Mutating a minibinder against Haliotis cell adhesion molecule 3-like

The starting design is a 69-residue helical minibinder that lays its first two helices across the strands and loops of its target, cell adhesion molecule 3-like from Haliotis. The target sequence may represent one domain of that protein.

Target sequence: MKIYWTFMFLIGLVFCQGPEPETSTSTSTVTVREGETAILPCTIKFKGRYMTVWTDEDSTLLTFGDRRIIDDPRISLDRPSLDEWNLHIRSVTKTDQGQYTCQINTNPVRLMPVELVVTGTDLDMPTSSD

Starting design: DEDDSLIRFFEKLIRMLEKHLTKGTDRRLKEELAEALEEFIDRFADQLSPASQRRMRALLRRFKRKYLA

Co-folded model of the target and the binder:
Amino acid sequence: MKIYWTFMFLIGLVFCQGPEPETSTSTSTVTVREGETAILPCTIKFKGRYMTVWTDEDSTLLTFGDRRIIDDPRISLDRPSLDEWNLHIRSVTKTDQGQYTCQINTNPVRLMPVELVVTGTDLDMPTSSD
Amino acid sequence: DEDDSLIRFFEKLIRMLEKHLTKGTDRRLKEELAEALEEFIDRFADQLSPASQRRMRALLRRFKRKYLA
Repeated sequence: MKIYWTFMFLIGLVFCQGPEPETSTSTSTVTVREGETAILPCTIKFKGRYMTVWTDEDSTLLTFGDRRIIDDPRISLDRPSLDEWNLHIRSVTKTDQGQYTCQINTNPVRLMPVELVVTGTDLDMPTSSD
Repeated sequence: DEDDSLIRFFEKLIRMLEKHLTKGTDRRLKEELAEALEEFIDRFADQLSPASQRRMRALLRRFKRKYLA
């Protein structure tokens, strides 16, 4: 009888217990051809003041919030919506291949790994016309 | 508990930034990194106890002394 107004800030009884980020439990894989732009997705379904960072597989910090930390102008953040923190890598090379991790400083910290595969002509498998 | 999680993440950020800080790292970049770390503290300041804030600001001060002194 008194769970009424304190929780009504949160939209009502039916829907929620408070926003927990929804993150994928599976590793995403992005395949691009050398020379193209890789788009590595990171979507946090919880809006707020959490900090998002991107790292590579050597734990090098690539971005910190909205800031690009690495001195590589090919790398940028793309935010098509407020919840999206996609990493763009332009003009990819084979050396860019590897695992990248989007991290969100929730409690506990959430890790969203993305595997980047960079292909040349060898992975250009024809689709059977017949 | 939540303060501990934020402090551990902040310490991890400092360690990751230190991987960027090679001998050739420009002073302006070091200043920008210190600003980013301070922004992190300010972003979460209202969730942190005064003691936790002091600890994180001490870590930032140590970073500044090490790289910007």

On binder helix 1, Phe9 rests against target Val53, Asn105 and Val109, while Leu13, Met16 and Leu17 cover a patch formed by target Thr55, Leu61 and Phe64. On binder helix 2, Leu33 meets target Ile69, Ala36 lies against target Phe64 and Arg67, and Phe40 and Phe44 both touch target Met51. Around this largely nonpolar core, binder Lys12 hydrogen-bonds to target Gln103, and binder Glu39 and Asp46 form salt bridges with target Arg67 and Arg49, respectively.

All structures and binding effects here come from computation, not experiment. Each mutant alters the baseline, meaning the best binder so far, and is compared with it. Mutations carry forward only when the baseline is replaced.

1. What does M16I + A36D do to the starting design? Predicted affinity is far lower, and the model finds no reliable placement for the binder. Binder Met16 had covered target Thr55 and Leu61, and binder Ala36 had met target Phe64 and Arg67. Aspartate could pair with that arginine, but burying its charge beside a phenyl ring may cost more. The branched isoleucine may also contribute.

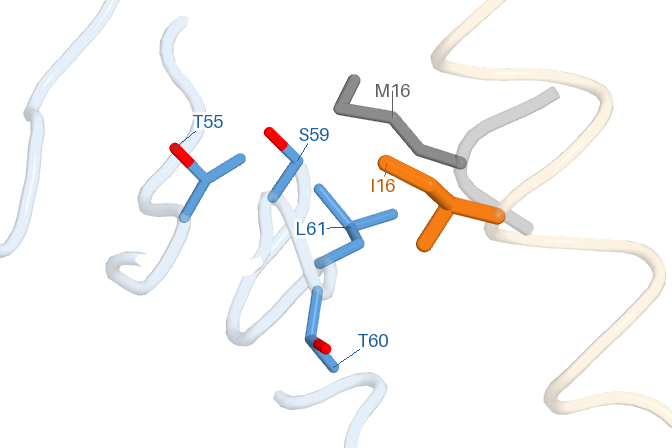
M16I is shown with the old side chain in gray, the new one in orange, and target Thr55, Ser59, Thr60 and Leu61 in blue. In every panel, a dashed line is a polar contact in that particular model; only those that persist from model to model count as bonds in the text.

2. How does S5N + D46W fare? By the model, it is much less likely to bind, and its position on the target is uncertain. In the baseline, binder Ser5 touches target Asn107 and binder Asp46 pairs with target Arg49. Tryptophan cannot keep that salt bridge, a plausible cost that cannot be separated from the effect of S5N.

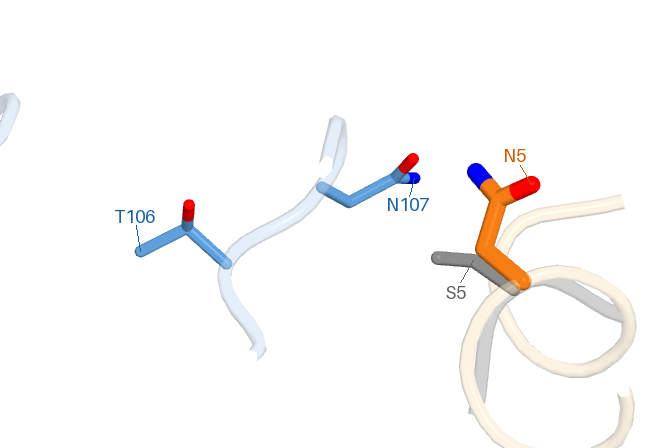
S5N, laid onto the baseline pose, appears beside target Thr106 and Asn107.

3. What follows from F9Y + L13N + L29E + E35Q? The mutant is predicted to bind far more weakly, with no dependable pose. Binder Leu29 and Glu35 only graze the target, so suspicion falls on the core. L13N puts a polar amide where leucine met target Phe64, and F9Y adds a hydroxyl near target Val53 and Val109. Either could lose contact with water without finding a new partner.

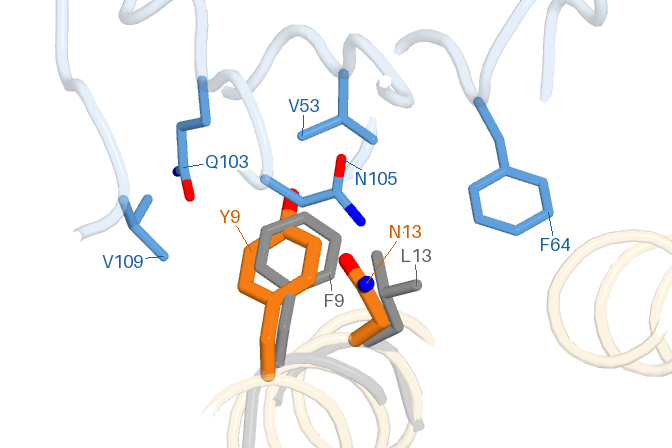
F9Y and L13N are overlaid on the baseline pose with target Val53, Phe64, Asn105 and Val109.

4. What happens with A36Y + D46Y? Binding becomes much less likely, by the model, and no trustworthy complex emerges. Tyrosine may be too bulky for alanine's place beside target Phe64 and Arg67. D46Y also removes the negative charge that paired with target Arg49, so either mutation could be responsible.

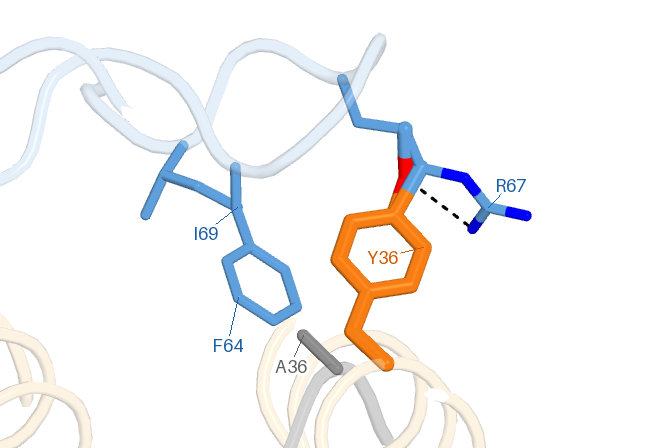
A36Y is drawn with target Phe64, Arg67 and Ile69.

5. How does D1T + L13E + M16L + K19Q compare? Its predicted affinity is much lower, and the docking is unresolved. L13E is a natural suspect, since it brings a charge to the binder position facing target Phe64. However, the mutant also replaces binder Met16 in the core and binder Lys19, which hydrogen-bonded to the backbone of target Asp58.

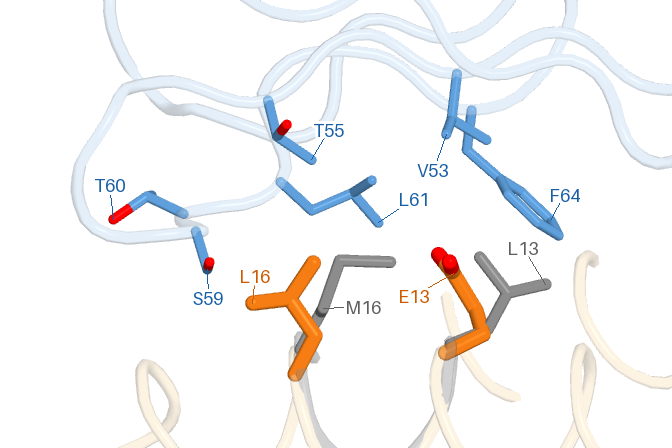
L13E and M16L are placed on the baseline pose near target Val53, Thr55, Leu61 and Phe64.

6. What is the effect of D1S + H20Q? This mutant is predicted to bind more tightly and becomes the baseline. Binder residue 1 only brushes target Asn107, before and after. Binder His20 leaned on target Ile70, whereas the glutamine lies against target Thr60 and Leu61 and hydrogen-bonds to the latter's backbone. A flexible amide suits an exposed backbone group, making H20Q the likelier contributor, though it is not tested alone.

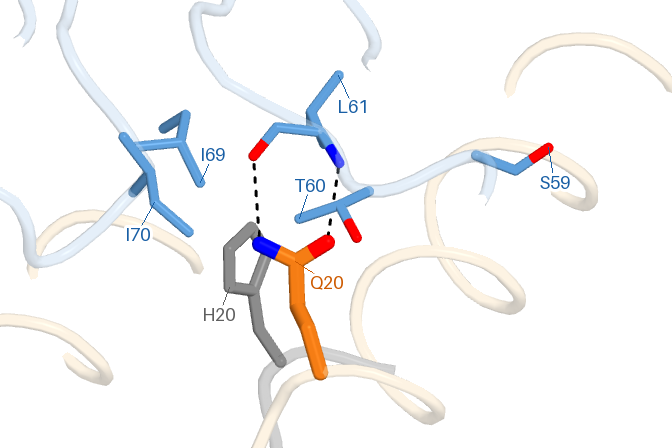
H20Q appears among target Ser59, Thr60, Leu61, Ile69 and Ile70.

7. Where does E2V + L6N + L21S + S52H lead? Predicted affinity falls sharply. Binder Asn6 gains a hydrogen bond to target Asn105, which leucine hardly reached, but binder Phe44 loses contact with target Arg49. The other mutated positions touch the target little or not at all. The contacts explain this poorly, and replacing leucines with polar residues may instead weaken the binder's own fold.

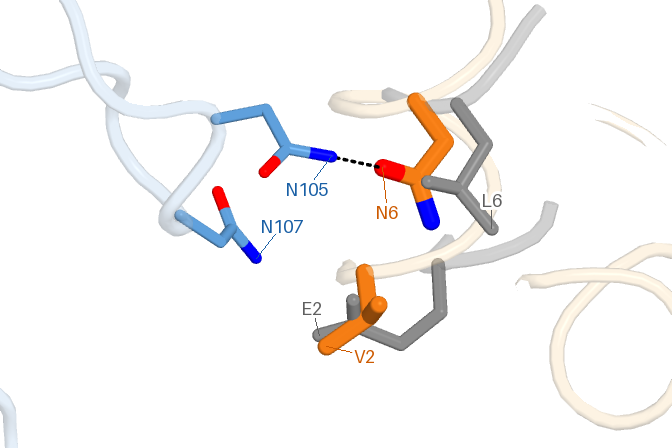
L6N and E2V are shown with target Asn105 and Asn107.

8. What does the model make of F9H + Q20N + F40Q + F44W? It finds the mutant far less likely to bind and cannot place it with confidence. Binder Phe9 and Phe40, which covered nonpolar side chains including target Val53, Met51 and Phe64, both become more polar. Q20N shortens the amide's reach toward target Leu61, and F44W enlarges the ring beside target Arg49 and Tyr50. Any of these could spoil the fit.

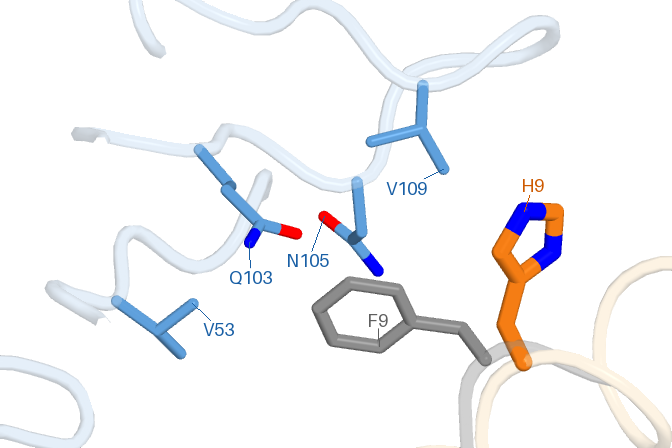
F9H is superimposed on the baseline pose among target Val53, Gln103, Asn105 and Val109.

9. How does S1H + A36L turn out? Predicted affinity is about the same, so the baseline stays. Binder Leu36 touches target Phe64 and Arg67 as alanine did, and binder residue 1 remains marginal. A salt bridge appears between binder Glu32 and target Arg67 without evident net benefit. The site seems to have room for leucine.

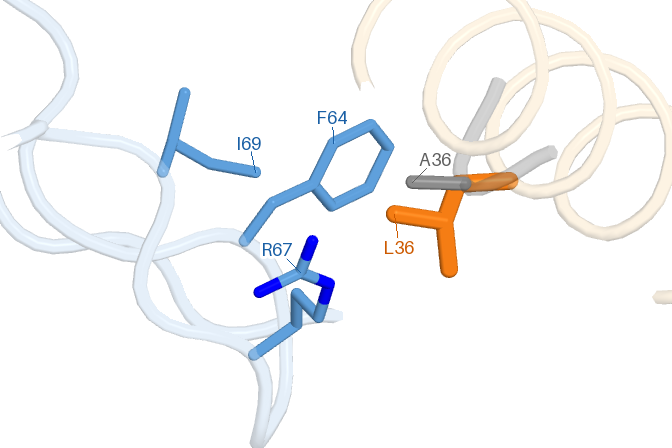
A36L is seen next to target Phe64, Arg67 and Ile69.

10. What comes of S1T + F44Q? Much weaker binding is predicted. Binder Phe44 lay against target Arg49 and Tyr50, and glutamine trades that contact for a hydrogen bond to the arginine's backbone. Binder Phe9 also loses its hold on target Val53 and Val109. Since binder residue 1 stays peripheral, the likely lesson is that the ring helps seat the whole interface.

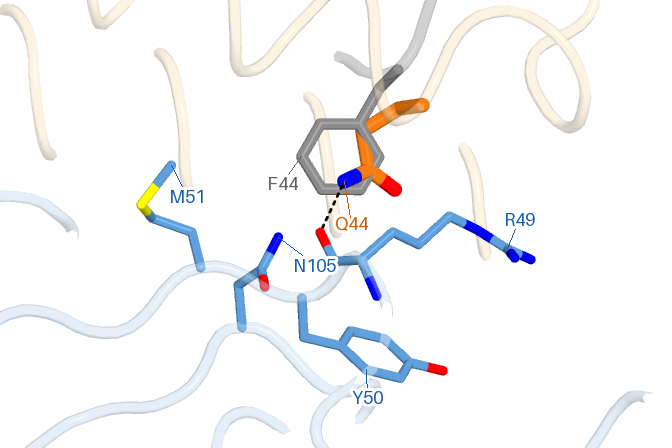
F44Q is pictured with target Arg49, Tyr50, Met51 and Asn105.

11. What about D3S + I7L + R8E + A36L? Predicted affinity is higher, and all four mutations enter the baseline. Binder Leu36 offers target Phe64 and Arg67 more nonpolar surface than alanine, and binder Phe44 regains the contact with target Met51 that it had at the start. Binder Ser3, Leu7 and Glu8 make no lasting contact. Because A36L brought no gain alongside S1H, these three may help indirectly, perhaps through helix stability or charge balance.

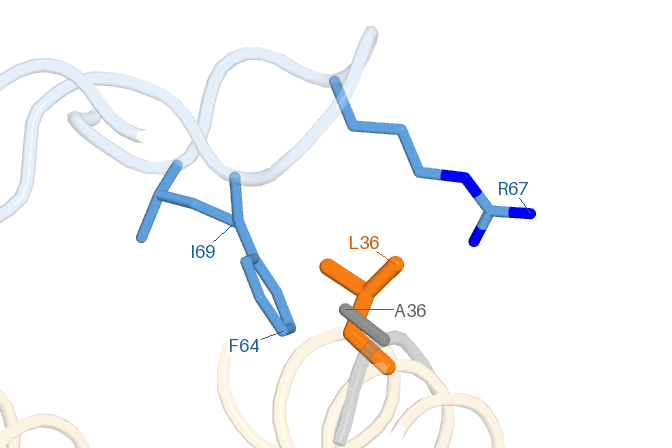
A36L is displayed alongside target Phe64, Arg67 and Ile69.

12. How does the design respond to E2V + M16I? It is predicted to bind more weakly. In this baseline, binder Met16 reaches target Thr55 and Ser59, while isoleucine meets target Leu61 instead. Binder Leu37 gains contact with target Phe64 as binder Phe40 loses it. With binder residue 2 still just skimming target Asn107, the loss of methionine's reach seems the likelier cause.

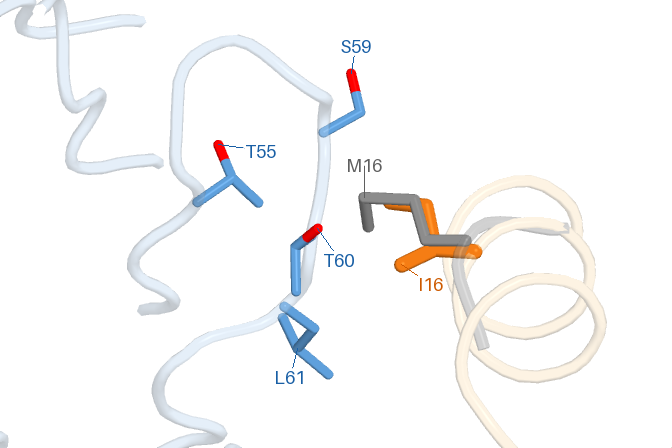
M16I is shown near target Thr55, Ser59, Thr60 and Leu61.

13. What results from M16I + L33F? The model rates it far less likely to bind. Binder Ile16 again shifts to target Leu61, and binder Phe33 scarcely reaches target Ile69, where leucine sat closely. Binder Leu36 picks up that contact, but binder Phe40 loses target Met51. The rigid ring may fit poorly and displace helix 2, so a larger side chain need not give more contact.

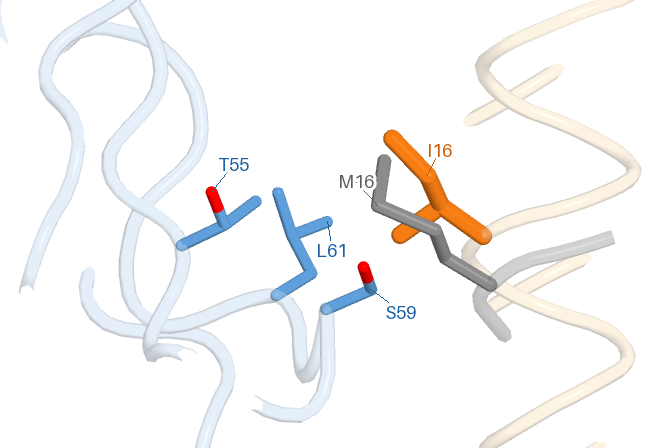
M16I appears with target Thr55, Ser59 and Leu61.

14. Where does E2V + R15A + F40Y + R43M stand? Predicted affinity is essentially unchanged, and the baseline is kept. Binder Tyr40 retains target Met51 and adds a hydrogen bond to target Asn105, leaving target Phe64 to binder Leu37. R43M removes a positive charge near target Lys47 and gives up close packing with target Arg49 and Met51, though a backbone hydrogen bond to the arginine is present. Binder Phe44 loses target Met51 too, so gains and losses may cancel.

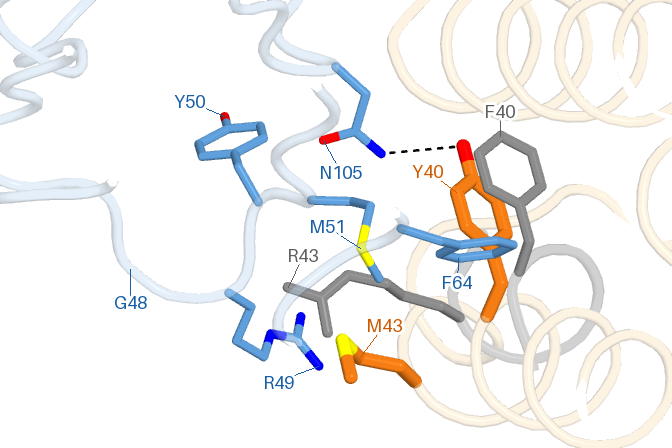
R43M and F40Y are drawn with target Arg49, Met51, Phe64 and Asn105.

15. What is the outcome of S1D + M16I + G24T + F40Y? By the model, it is about as likely to bind as the baseline, which stands. Binder Ile16 moves onto target Leu61, and binder Leu13 loses that contact. Binder Tyr40 again hydrogen-bonds to target Asn105, while binder residues 1 and 24 make little or no contact. M16I is therefore tolerable in some settings, perhaps because the tyrosine offsets it.

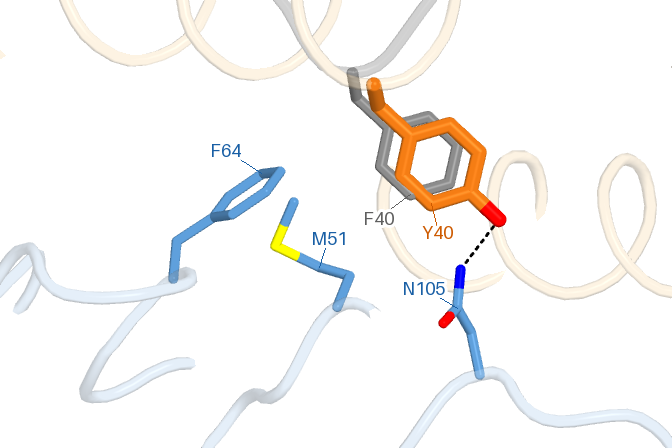
F40Y is viewed with target Met51, Phe64 and Asn105.

16. How does L6N + M16S + K19R + F44Y perform? Predicted affinity is lower, despite new hydrogen bonds. Binder Asn6 bonds to target Asn105, binder Ser16 to the backbone of target Ser59, and binder Tyr44 to the backbone of target Arg49 and Met51 while keeping its ring contacts. Binder residue 19 stays at the fringe. Such bonds partly replace bonds to water, so they may not repay the lost leucine and methionine surface.

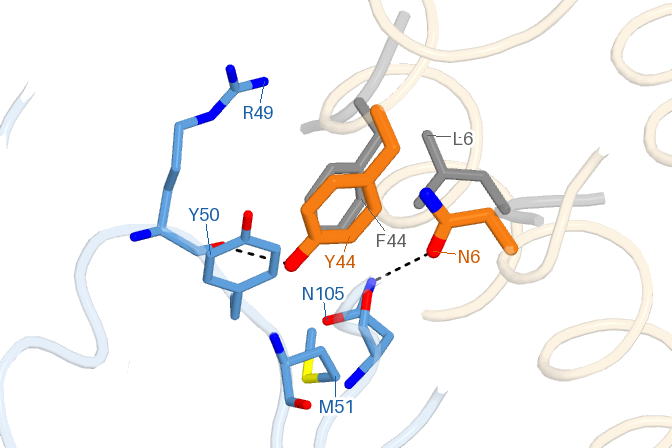
F44Y and L6N appear with target Arg49, Tyr50, Met51 and Asn105.

17. What does K12R + I14L + G24T + L36Q do? The mutant is predicted to bind more weakly, although its contacts change little. Binder Arg12 keeps the hydrogen bond to target Gln103, binder residues 14 and 24 stay off the target, and binder Leu29 gains target Ile69. Binder Gln36 still meets target Phe64 and Arg67, but its amide may suit the phenyl ring less well than leucine does.

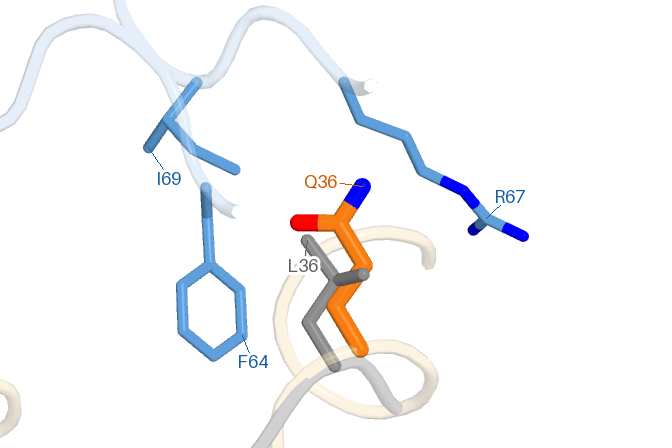
L36Q is shown beside target Phe64, Arg67 and Ile69.

The best design overall is mutant 11, which carries D1S + D3S + I7L + R8E + H20Q + A36L. Its interface is modelled with confidence, and its predicted affinity is far higher than that of the starting design.

Final design: SESDSLLEFFEKLIRMLEKQLTKGTDRRLKEELAELLEEFIDRFADQLSPASQRRMRALLRRFKRKYLA

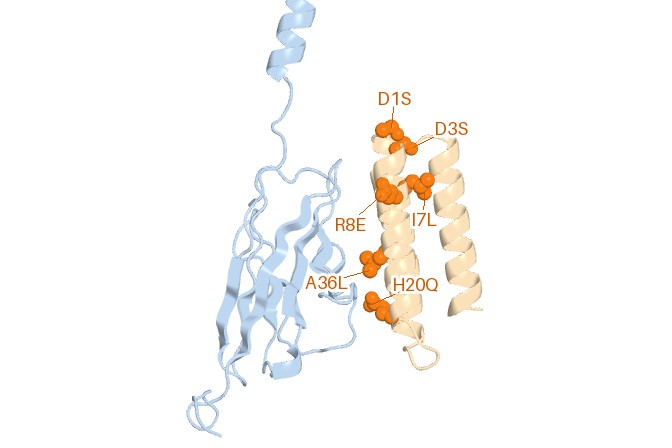
The whole final complex has the target in pale blue, the binder in pale orange, and side chains that differ from the start as orange spheres.

The predictions favor a nonpolar binder face, with Phe9 against target Val53 and Val109, Leu13 and Leu17 over target Leu61 and Phe64, and Leu33 on target Ile69. Binder position 16 does best with a long, flexible methionine, although isoleucine passes in one combination. Binder position 36 suits leucine beside target Phe64 and Arg67, with alanine workable. Binder positions 40 and 44 call for aromatic rings near target Met51, and tyrosine appears acceptable at 40.

Around that face, the model favors polar side chains with specific partners: binder Gln20 with the backbone of target Leu61, binder Lys12 with target Gln103, binder Ser5 with target Asn107, and binder Asp46 with target Arg49. Since every mutant combines mutations, these preferences are inferences. The predictions argue against polar or charged replacements at binder positions 13 and 36, rings at 33 and 36, losing the acid at 46, and giving up nonpolar contact merely to add a hydrogen bond.